# Recognising an acidic, methionine-rich site on a ferredoxin

A surface that mixes carboxylates with exposed methionines poses a double problem: a binder must cover the nonpolar side chains without stranding the charges beside them. Here an antibody Fv faced such a helix, with its neighbouring loops, on a 2Fe-2S ferredoxin from Alphaproteobacteria.

Target: MKIFAKDRDGKEIEIEGRDGWTIMEMLREAGLPITAECGGACACATCHVYIDPEWVEKLTPASDMEVDMLDMALAVEPNSRLSCQLTCSEELDGIKVTLAPE

Starting Fv: VH: QVQLVQSGAEVKKPGSSVKVSCKASGYISTVLFINWVRQAPGQGLEWMGWIIMAKGKTYYNPKFKGRVTITADKSTSTAYMELSSLRSEDTAVYYCARRDGLDPLDYWGQGTTVTVSS VL: DIVMTQSPDSLAVSLGERATINCRSSQSLLDGAGHYILEWYQQKPGQPPKLLIYKASYRFSGVPDRFSGSGSGTDFTLTISSLQAEDVAVYYCFHSYKKPATFGGGTKVEIK

Predicted complex (target, then binder):
Amino acid sequence: MKIFAKDRDGKEIEIEGRDGWTIMEMLREAGLPITAECGGACACATCHVYIDPEWVEKLTPASDMEVDMLDMALAVEPNSRLSCQLTCSEELDGIKVTLAPE
Amino acid sequence: QVQLVQSGAEVKKPGSSVKVSCKASGYISTVLFINWVRQAPGQGLEWMGWIIMAKGKTYYNPKFKGRVTITADKSTSTAYMELSSLRSEDTAVYYCARRDGLDPLDYWGQGTTVTVSS
Amino acid sequence: DIVMTQSPDSLAVSLGERATINCRSSQSLLDGAGHYILEWYQQKPGQPPKLLIYKASYRFSGVPDRFSGSGSGTDFTLTISSLQAEDVAVYYCFHSYKKPATFGGGTKVEIK
């Protein structure tokens, strides 16, 4: 499946996602500057991304724990998610994400 | 080592308030949640709410209808839970427990017994 | 609110035998990473609860390997493979997936 990622400078990159892996892991493996301070344990908000609005309704809803963690992040928007809480699957083929400000 | 130490037992009259403290020591992350849980004699565990220590943001279980206030003093790494308009059914052991981000409630205080009697 | 229903309320098991405790949630606890936000706590008389299992199946540090958790959908199980005398306690399931967080009603485990 394919991931279309936009970095903080607006540069777009296409990433080949691996089924069952998190979006955060794919962004890091592709060399994008996602901090992921907790290493994907979702004990931080440094994997914060924006989901393209056309994809928001297709995602597993955020748990209240994820929402509470996002409250700690900068520039939170209605389409904000923690990328460690998004799992690659065929249903998400073509998903568009943008790295949020740190 | 993370440790949570609570204030001592309290005996209170109906209609009064109680304020229980929970001092956290050891490693403290920037996203530390302190949860409050109570247990009436012979009963199960009841979740009351939490506070985010660094930001002071709180959430209260609506079951308590605004009688609970949770606060924090960041300089001493201490959380406080105040329960007002006490009733006899508020007699319980009150626990604080930490959550670090999405991690579970891994460290618990020793508990504070609050007895409400006339 | 998500209702957590434990069964049985109490359980008597012979030393060395298997104890099985069930917990059912009224809705899914699945997070975006594919984990269930469900924990199991052990509580002995006069003590605070102790964490045993998190994410439905991960054993917390220092917990003996006779304790295991499993689950599918909304049904979760805590298993003690060979009951020991020190395992006599009340066991609670717990979720923090959605506010308010809730505990199950507890399961008291005793020696038969």

All structures and outcomes were computed, and none was confirmed by experiment. Binder residues carry H: (heavy) or L: (light), target residues have no prefix, and numbering is sequential along each chain.

Initially, the heavy chain covered Met69 and Met72, both chains met Met65 and Asp68, and the light chain reached Ser63, Asp64, Gln85 and Thr87. Each design was compared with its parent sequence, the best found so far.

## 1. H:K57P and L:Y97W

H:Lys57 in CDR-H2 formed a salt bridge with Asp71, while L:Tyr97 in CDR-L3 lay against Ser63 and hydrogen-bonded to Asp64, backbone to backbone. The predicted outcome was a gain of affinity, and both substitutions were carried forward.

The proline made no lasting contact, whereas the tryptophan kept the tyrosine's interactions and added Pro61 and Ala62. Its broader ring may have outweighed the lost salt bridge, although neither substitution was tested alone.

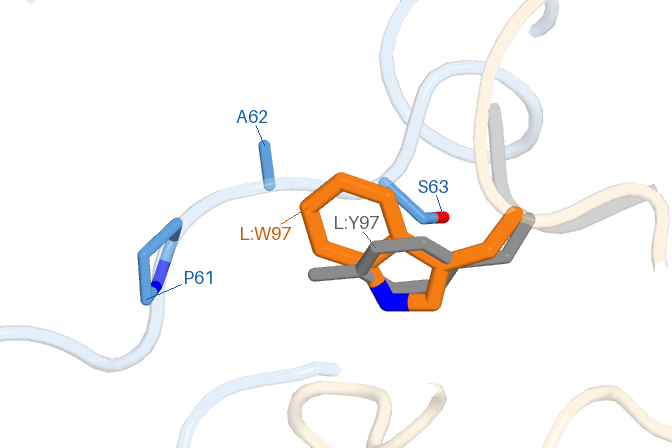
L:Y97W is shown with the old side chain gray, the new one orange, and target residues Pro61, Ala62 and Ser63 blue. The close-ups each come from a single predicted structure, whose polar contacts are dashed; the text counts only contacts that most of the models share.

## 2. L:A33G and L:K98H

L:Ala33 in CDR-L1 rested on Gln85, and L:Lys98 in CDR-L3 grazed Asp64. The variant was predicted to lose much of its affinity.

No reliable complex emerged. Glycine may have loosened its loop, or the largely neutral histidine may have weakened attraction to the acidic helix.

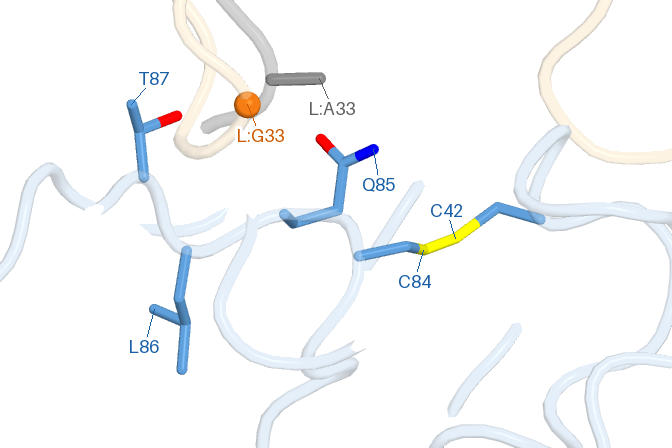
L:A33G is shown beside Cys84, Gln85 and Thr87.

## 3. H:V31S and L:K99Q

H:Val31 in CDR-H1 touched Met69 and Met72; L:Lys99 in CDR-L3 paired with Asp68 and hydrogen-bonded through its backbone to Asp64. With both replaced, the modelled binder fell far below the parent sequence.

Its placement was uncertain. Either the loss of nonpolar cover or the loss of the salt bridge could have been responsible.

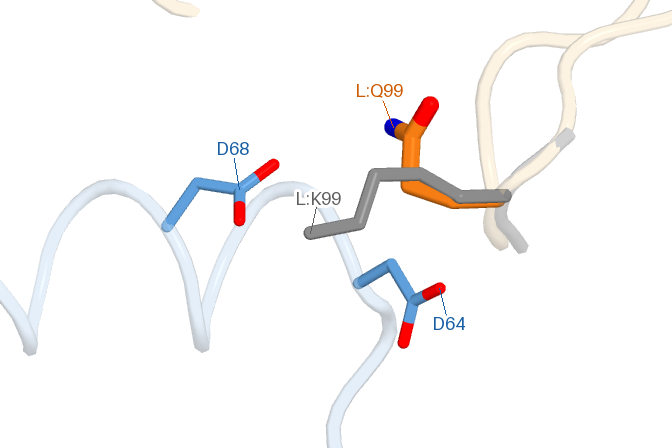
L:K99Q is overlaid on the parent's pose near Asp64 and Asp68.

## 4. L:A33G and L:K98Y

The alanine against Gln85 again became glycine, while the lysine bordering Asp64 became tyrosine. The prediction was a large loss of affinity.

The complex could not be modelled confidently. The resemblance to design 2 suggested a shared cause, perhaps the missing methyl group or positive charge.

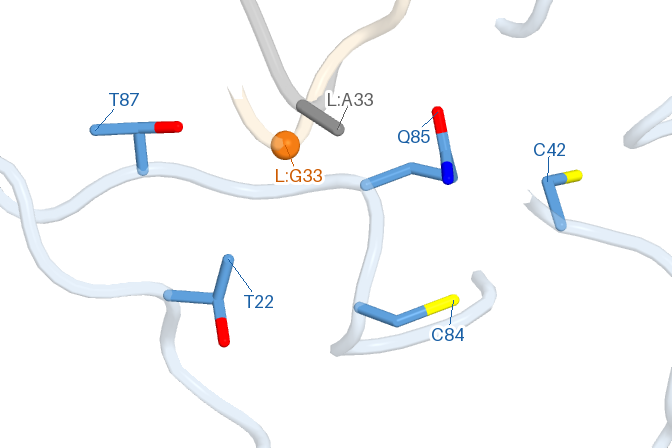
L:A33G is shown with Cys42, Gln85 and Thr87.

## 5. H:F33I and L:G34R

H:Phe33 in CDR-H1 lay across Asp68 and Met72, and L:Gly34 in CDR-L1 only brushed Thr87. This variant was expected to bind far more weakly than its parent.

No dependable pose was found. Branched isoleucine may have fitted poorly where a flat ring had lain, or arginine may have crowded the light-chain loop.

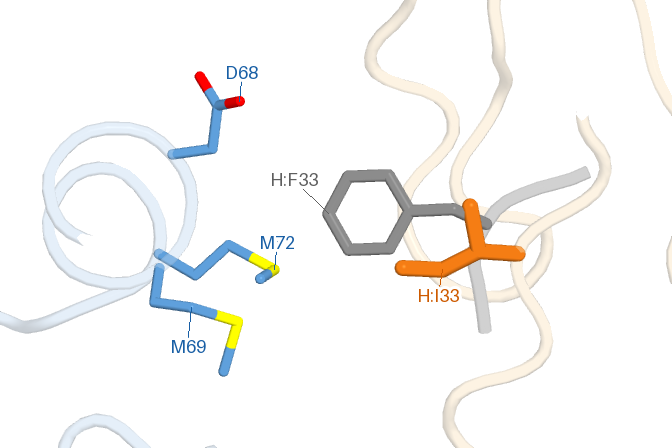
H:F33I is overlaid on the parent's pose beside Asp68, Met69 and Met72.

## 6. L:A33L and L:K98L

Leucine replaced both the alanine on Gln85 and the lysine near Asp64. With these in place, the modelled binder greatly underperformed the parent sequence.

Its contacts remained unresolved. Designs 2, 4 and 6 all changed L:Ala33 while removing the lysine, so a size requirement could not be separated from a charge requirement.

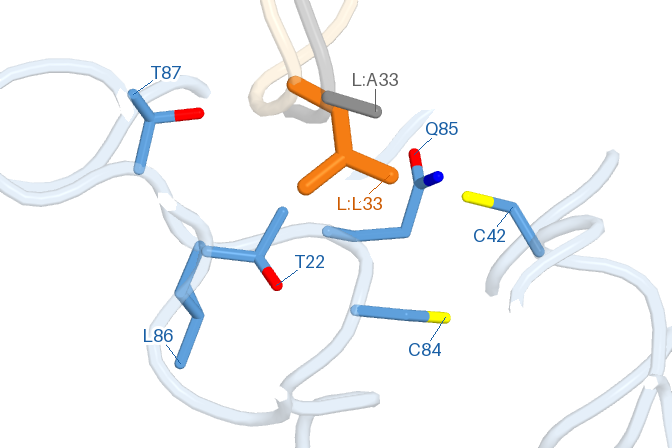
L:A33L is overlaid on the parent's pose near Gln85, Leu86 and Thr87.

## 7. L:D31S

L:Asp31 in CDR-L1 sat against Gln85. For serine, the predicted outcome was a large loss of affinity.

No trustworthy structure explained this. The carboxylate may have offered the glutamine a polar partner beyond serine's reach, or helped to shape the loop.

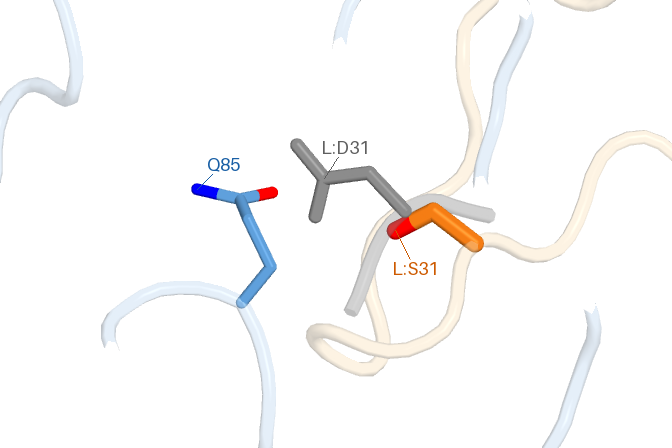
L:D31S is shown beside Gln85.

## 8. H:L102M

H:Leu102 in CDR-H3 nestled among Cys42, Met65 and Met69. The methionine variant was predicted to gain affinity and became the parent sequence.

Methionine kept those partners, added Glu66 and Gln85, and restored a backbone hydrogen bond with Cys42 seen in the starting design, although L:Trp97 lost touch with Pro61. The longer, unbranched chain probably fitted better between helix and loops.

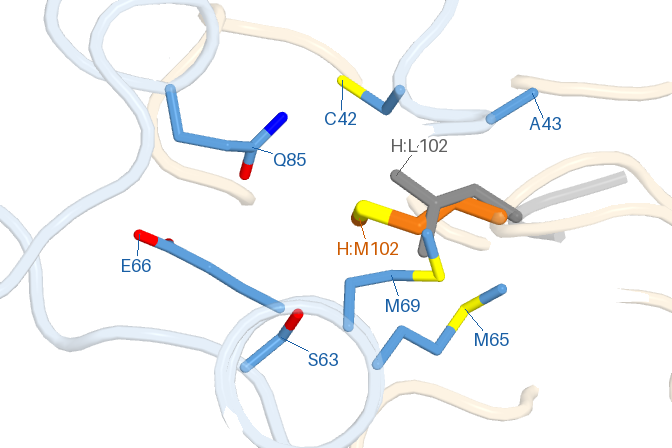
H:L102M is shown among Cys42, Met65, Glu66, Met69 and Gln85.

## 9. H:I52L and L:W97L

H:Ile52 in CDR-H2 touched Met72, while L:Trp97 covered Ala62 and Ser63 and bonded to the Asp64 backbone. With leucine at both positions, predicted binding fell far short of the parent's.

No convincing arrangement emerged. Loss of the broad indole was a plausible cause, but altered branching against Met72 could also have contributed.

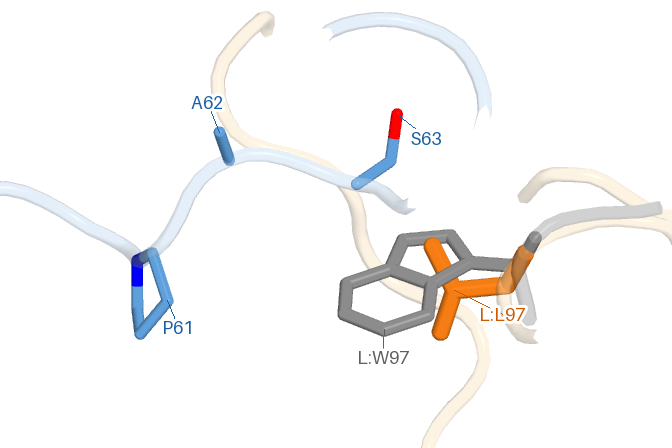
L:W97L is shown beside Pro61, Ala62 and Ser63.

## 10. H:F33L

H:Phe33 now spanned Asp68, Met69 and Met72. For leucine, the computed outcome was a steep loss of affinity.

Although the pose was uncertain, this substitution stood alone. Consistent with design 5, it suggested that the helix needed the ring's size or flatness as well as its hydrophobicity.

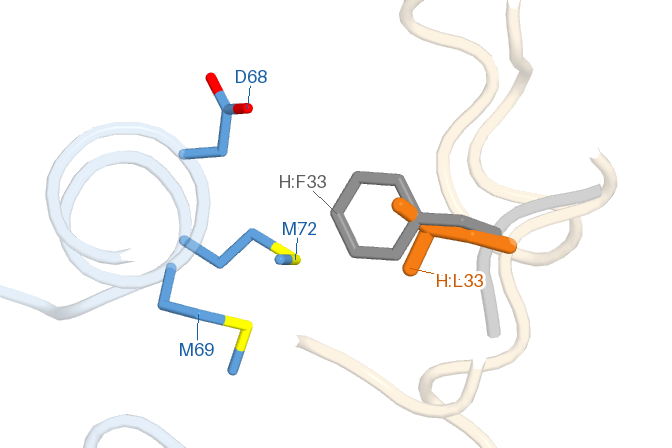
H:F33L is overlaid on the parent's pose against Asp68, Met69 and Met72.

## 11. L:G32Y

L:Gly32 in CDR-L1 hydrogen-bonded through its backbone to Gln85 and Thr87. The tyrosine variant was predicted to lose affinity sharply.

It could not be placed with confidence. Glycine probably allowed a close approach or backbone conformation that a bulky residue hindered.

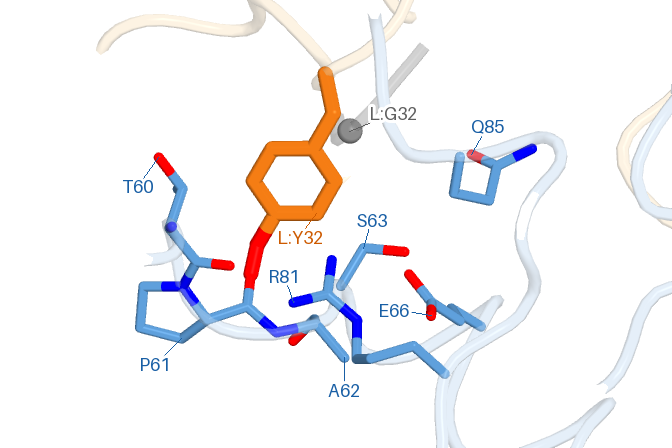
L:G32Y is shown near Thr60, Arg81 and Gln85.

## 12. H:V31Y and L:G34N

H:Val31 contacted Ala43, Met69 and Met72, while L:Gly34 scarcely reached Thr87. With both substitutions, the binder was predicted to outbind the parent sequence, and both were kept.

Tyrosine retained the valine's partners and extended to Cys44 and Ala45, asparagine settled against Thr87, and H:Met102 lost contact with Met69. Wider coverage of either target loop could have supplied the gain.

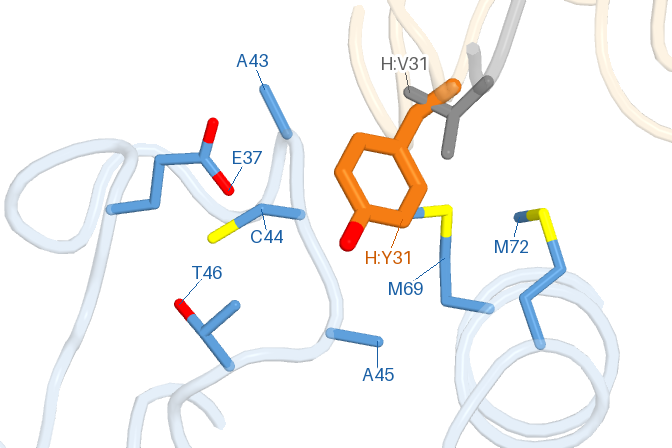
H:V31Y is shown with Ala43, Cys44, Ala45, Met69 and Met72.

## 13. H:D100E and L:G32E

H:Asp100 in CDR-H3 skimmed Ala43, and L:Gly32 held its backbone bonds to Gln85 and Thr87. The predicted outcome was a large loss of affinity.

H:Glu100 remained peripheral. L:Glu32 reached Leu59, Thr60 and Leu86 and hydrogen-bonded to Thr60, but of the glycine's bonds it kept only that to the Thr87 backbone. L:Ala33 gained bonds to Gln85 and Thr87 and H:Met102 regained Met69, while L:Asp31 left Gln85 and L:Trp97 left Ala62. The new contacts may not have repaid the cost of shifting the loop and partly burying a carboxylate, though neither substitution was isolated.

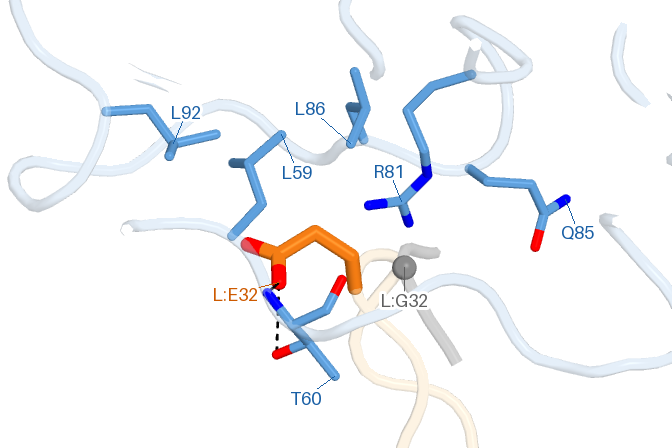
L:G32E is shown among Leu59, Thr60, Gln85 and Leu86.

## 14. H:Y31V and L:W97Y

H:Tyr31, bridging the Cys44 loop and the helix, and L:Trp97, again covering Pro61 through Ser63, reverted to their starting residues. The variant was expected to lose affinity.

Valine gave up Cys44 and Ala45, tyrosine gave up Pro61 and Ala62, and H:Met102 lost Glu66. Reduced coverage probably explained the decline, but each substitution's share was unknown.

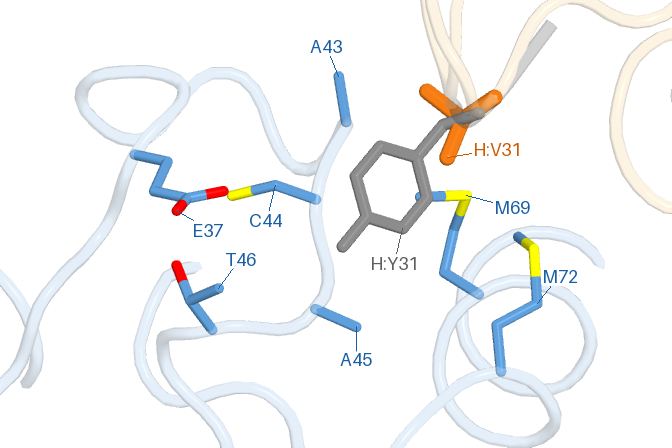
H:Y31V is shown with Ala43, Cys44, Ala45, Met69 and Met72.

## 15. L:W97K

Lysine replaced the tryptophan lying over Pro61, Ala62 and Ser63. With it in place, the modelled binder fell far behind the parent sequence.

Lysine kept Ser63 and the Asp64 backbone bond but lost Pro61 and Ala62. CDR-L1 also rearranged its contacts with Gln85 and Thr87, and H:Met102 regained Met69. Even near an acidic helix, positive charge apparently could not replace the indole's surface.

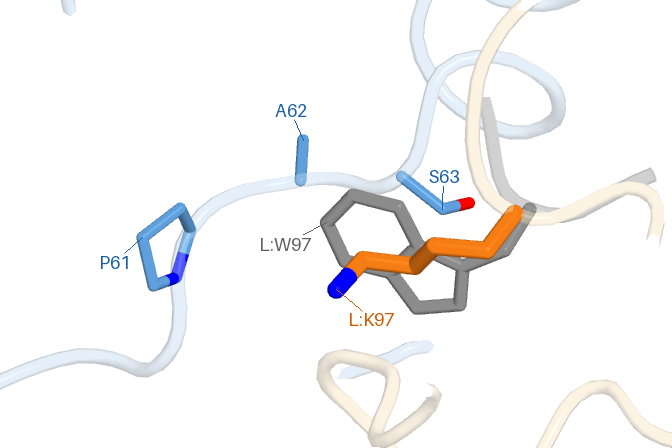
L:W97K is shown beside Pro61, Ala62 and Ser63.

## 16. L:S96T

L:Ser96 in CDR-L3 touched Met65. For threonine, the prediction was essentially unchanged affinity, and the parent sequence was retained.

Threonine met the same methionine, so its extra methyl group seemed tolerated but unproductive.

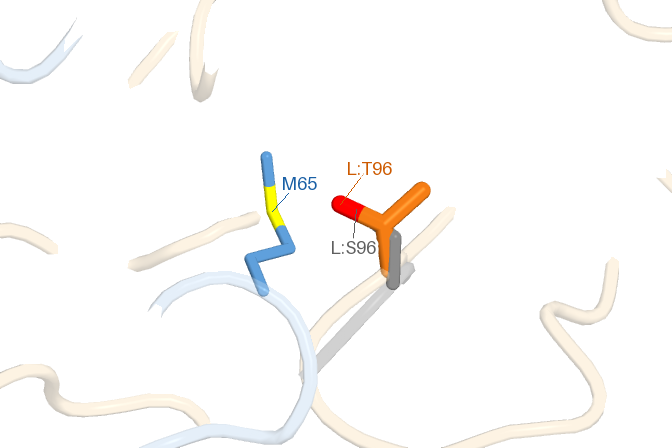
L:S96T is shown beside Met65.

## What the predictions favored

The best design was design 12, carrying H:V31Y, H:K57P, H:L102M, L:G34N and L:Y97W. Its predicted binding far exceeded that of the starting Fv, and its interface was modelled with moderate confidence.

Final Fv: VH: QVQLVQSGAEVKKPGSSVKVSCKASGYISTYLFINWVRQAPGQGLEWMGWIIMAKGPTYYNPKFKGRVTITADKSTSTAYMELSSLRSEDTAVYYCARRDGMDPLDYWGQGTTVTVSS VL: DIVMTQSPDSLAVSLGERATINCRSSQSLLDGANHYILEWYQQKPGQPPKLLIYKASYRFSGVPDRFSGSGSGTDFTLTISSLQAEDVAVYYCFHSWKKPATFGGGTKVEIK

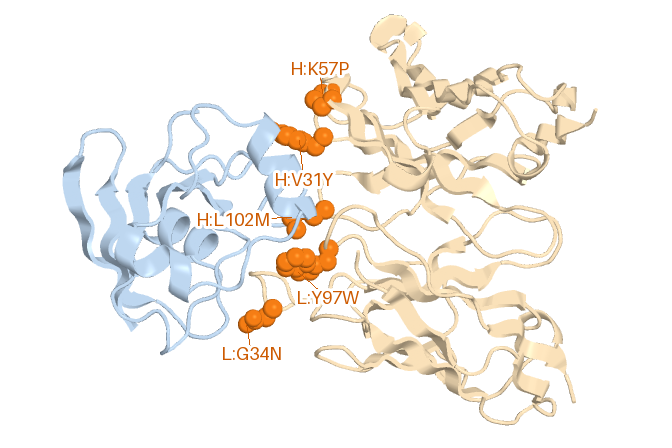
The final complex is shown with the target pale blue, the binder pale orange and side chains differing from the start as orange spheres.

The predictions favored broad rings and a flexible nonpolar centre: H:Phe33 over the helix, L:Trp97 along Pro61 to Ser63, and H:Met102 between Cys42 and Met65. Single substitutions supported each of these, as well as L:Asp31 beside Gln85. H:Tyr31, L:Asn34 and H:Pro57 were favored only in combination.

Around this core, the models favored keeping L:Gly32 for its backbone approach to Gln85 and Thr87. Paired substitutions argued more tentatively for a small L:Ala33 and for L:Lys98 and L:Lys99 facing Asp64 and Asp68, whereas the salt bridge to Asp71 was dispensable. The changes to avoid, by these predictions, were trading the central rings for aliphatic or charged chains and placing large side chains at L:Gly32, even where they added contacts.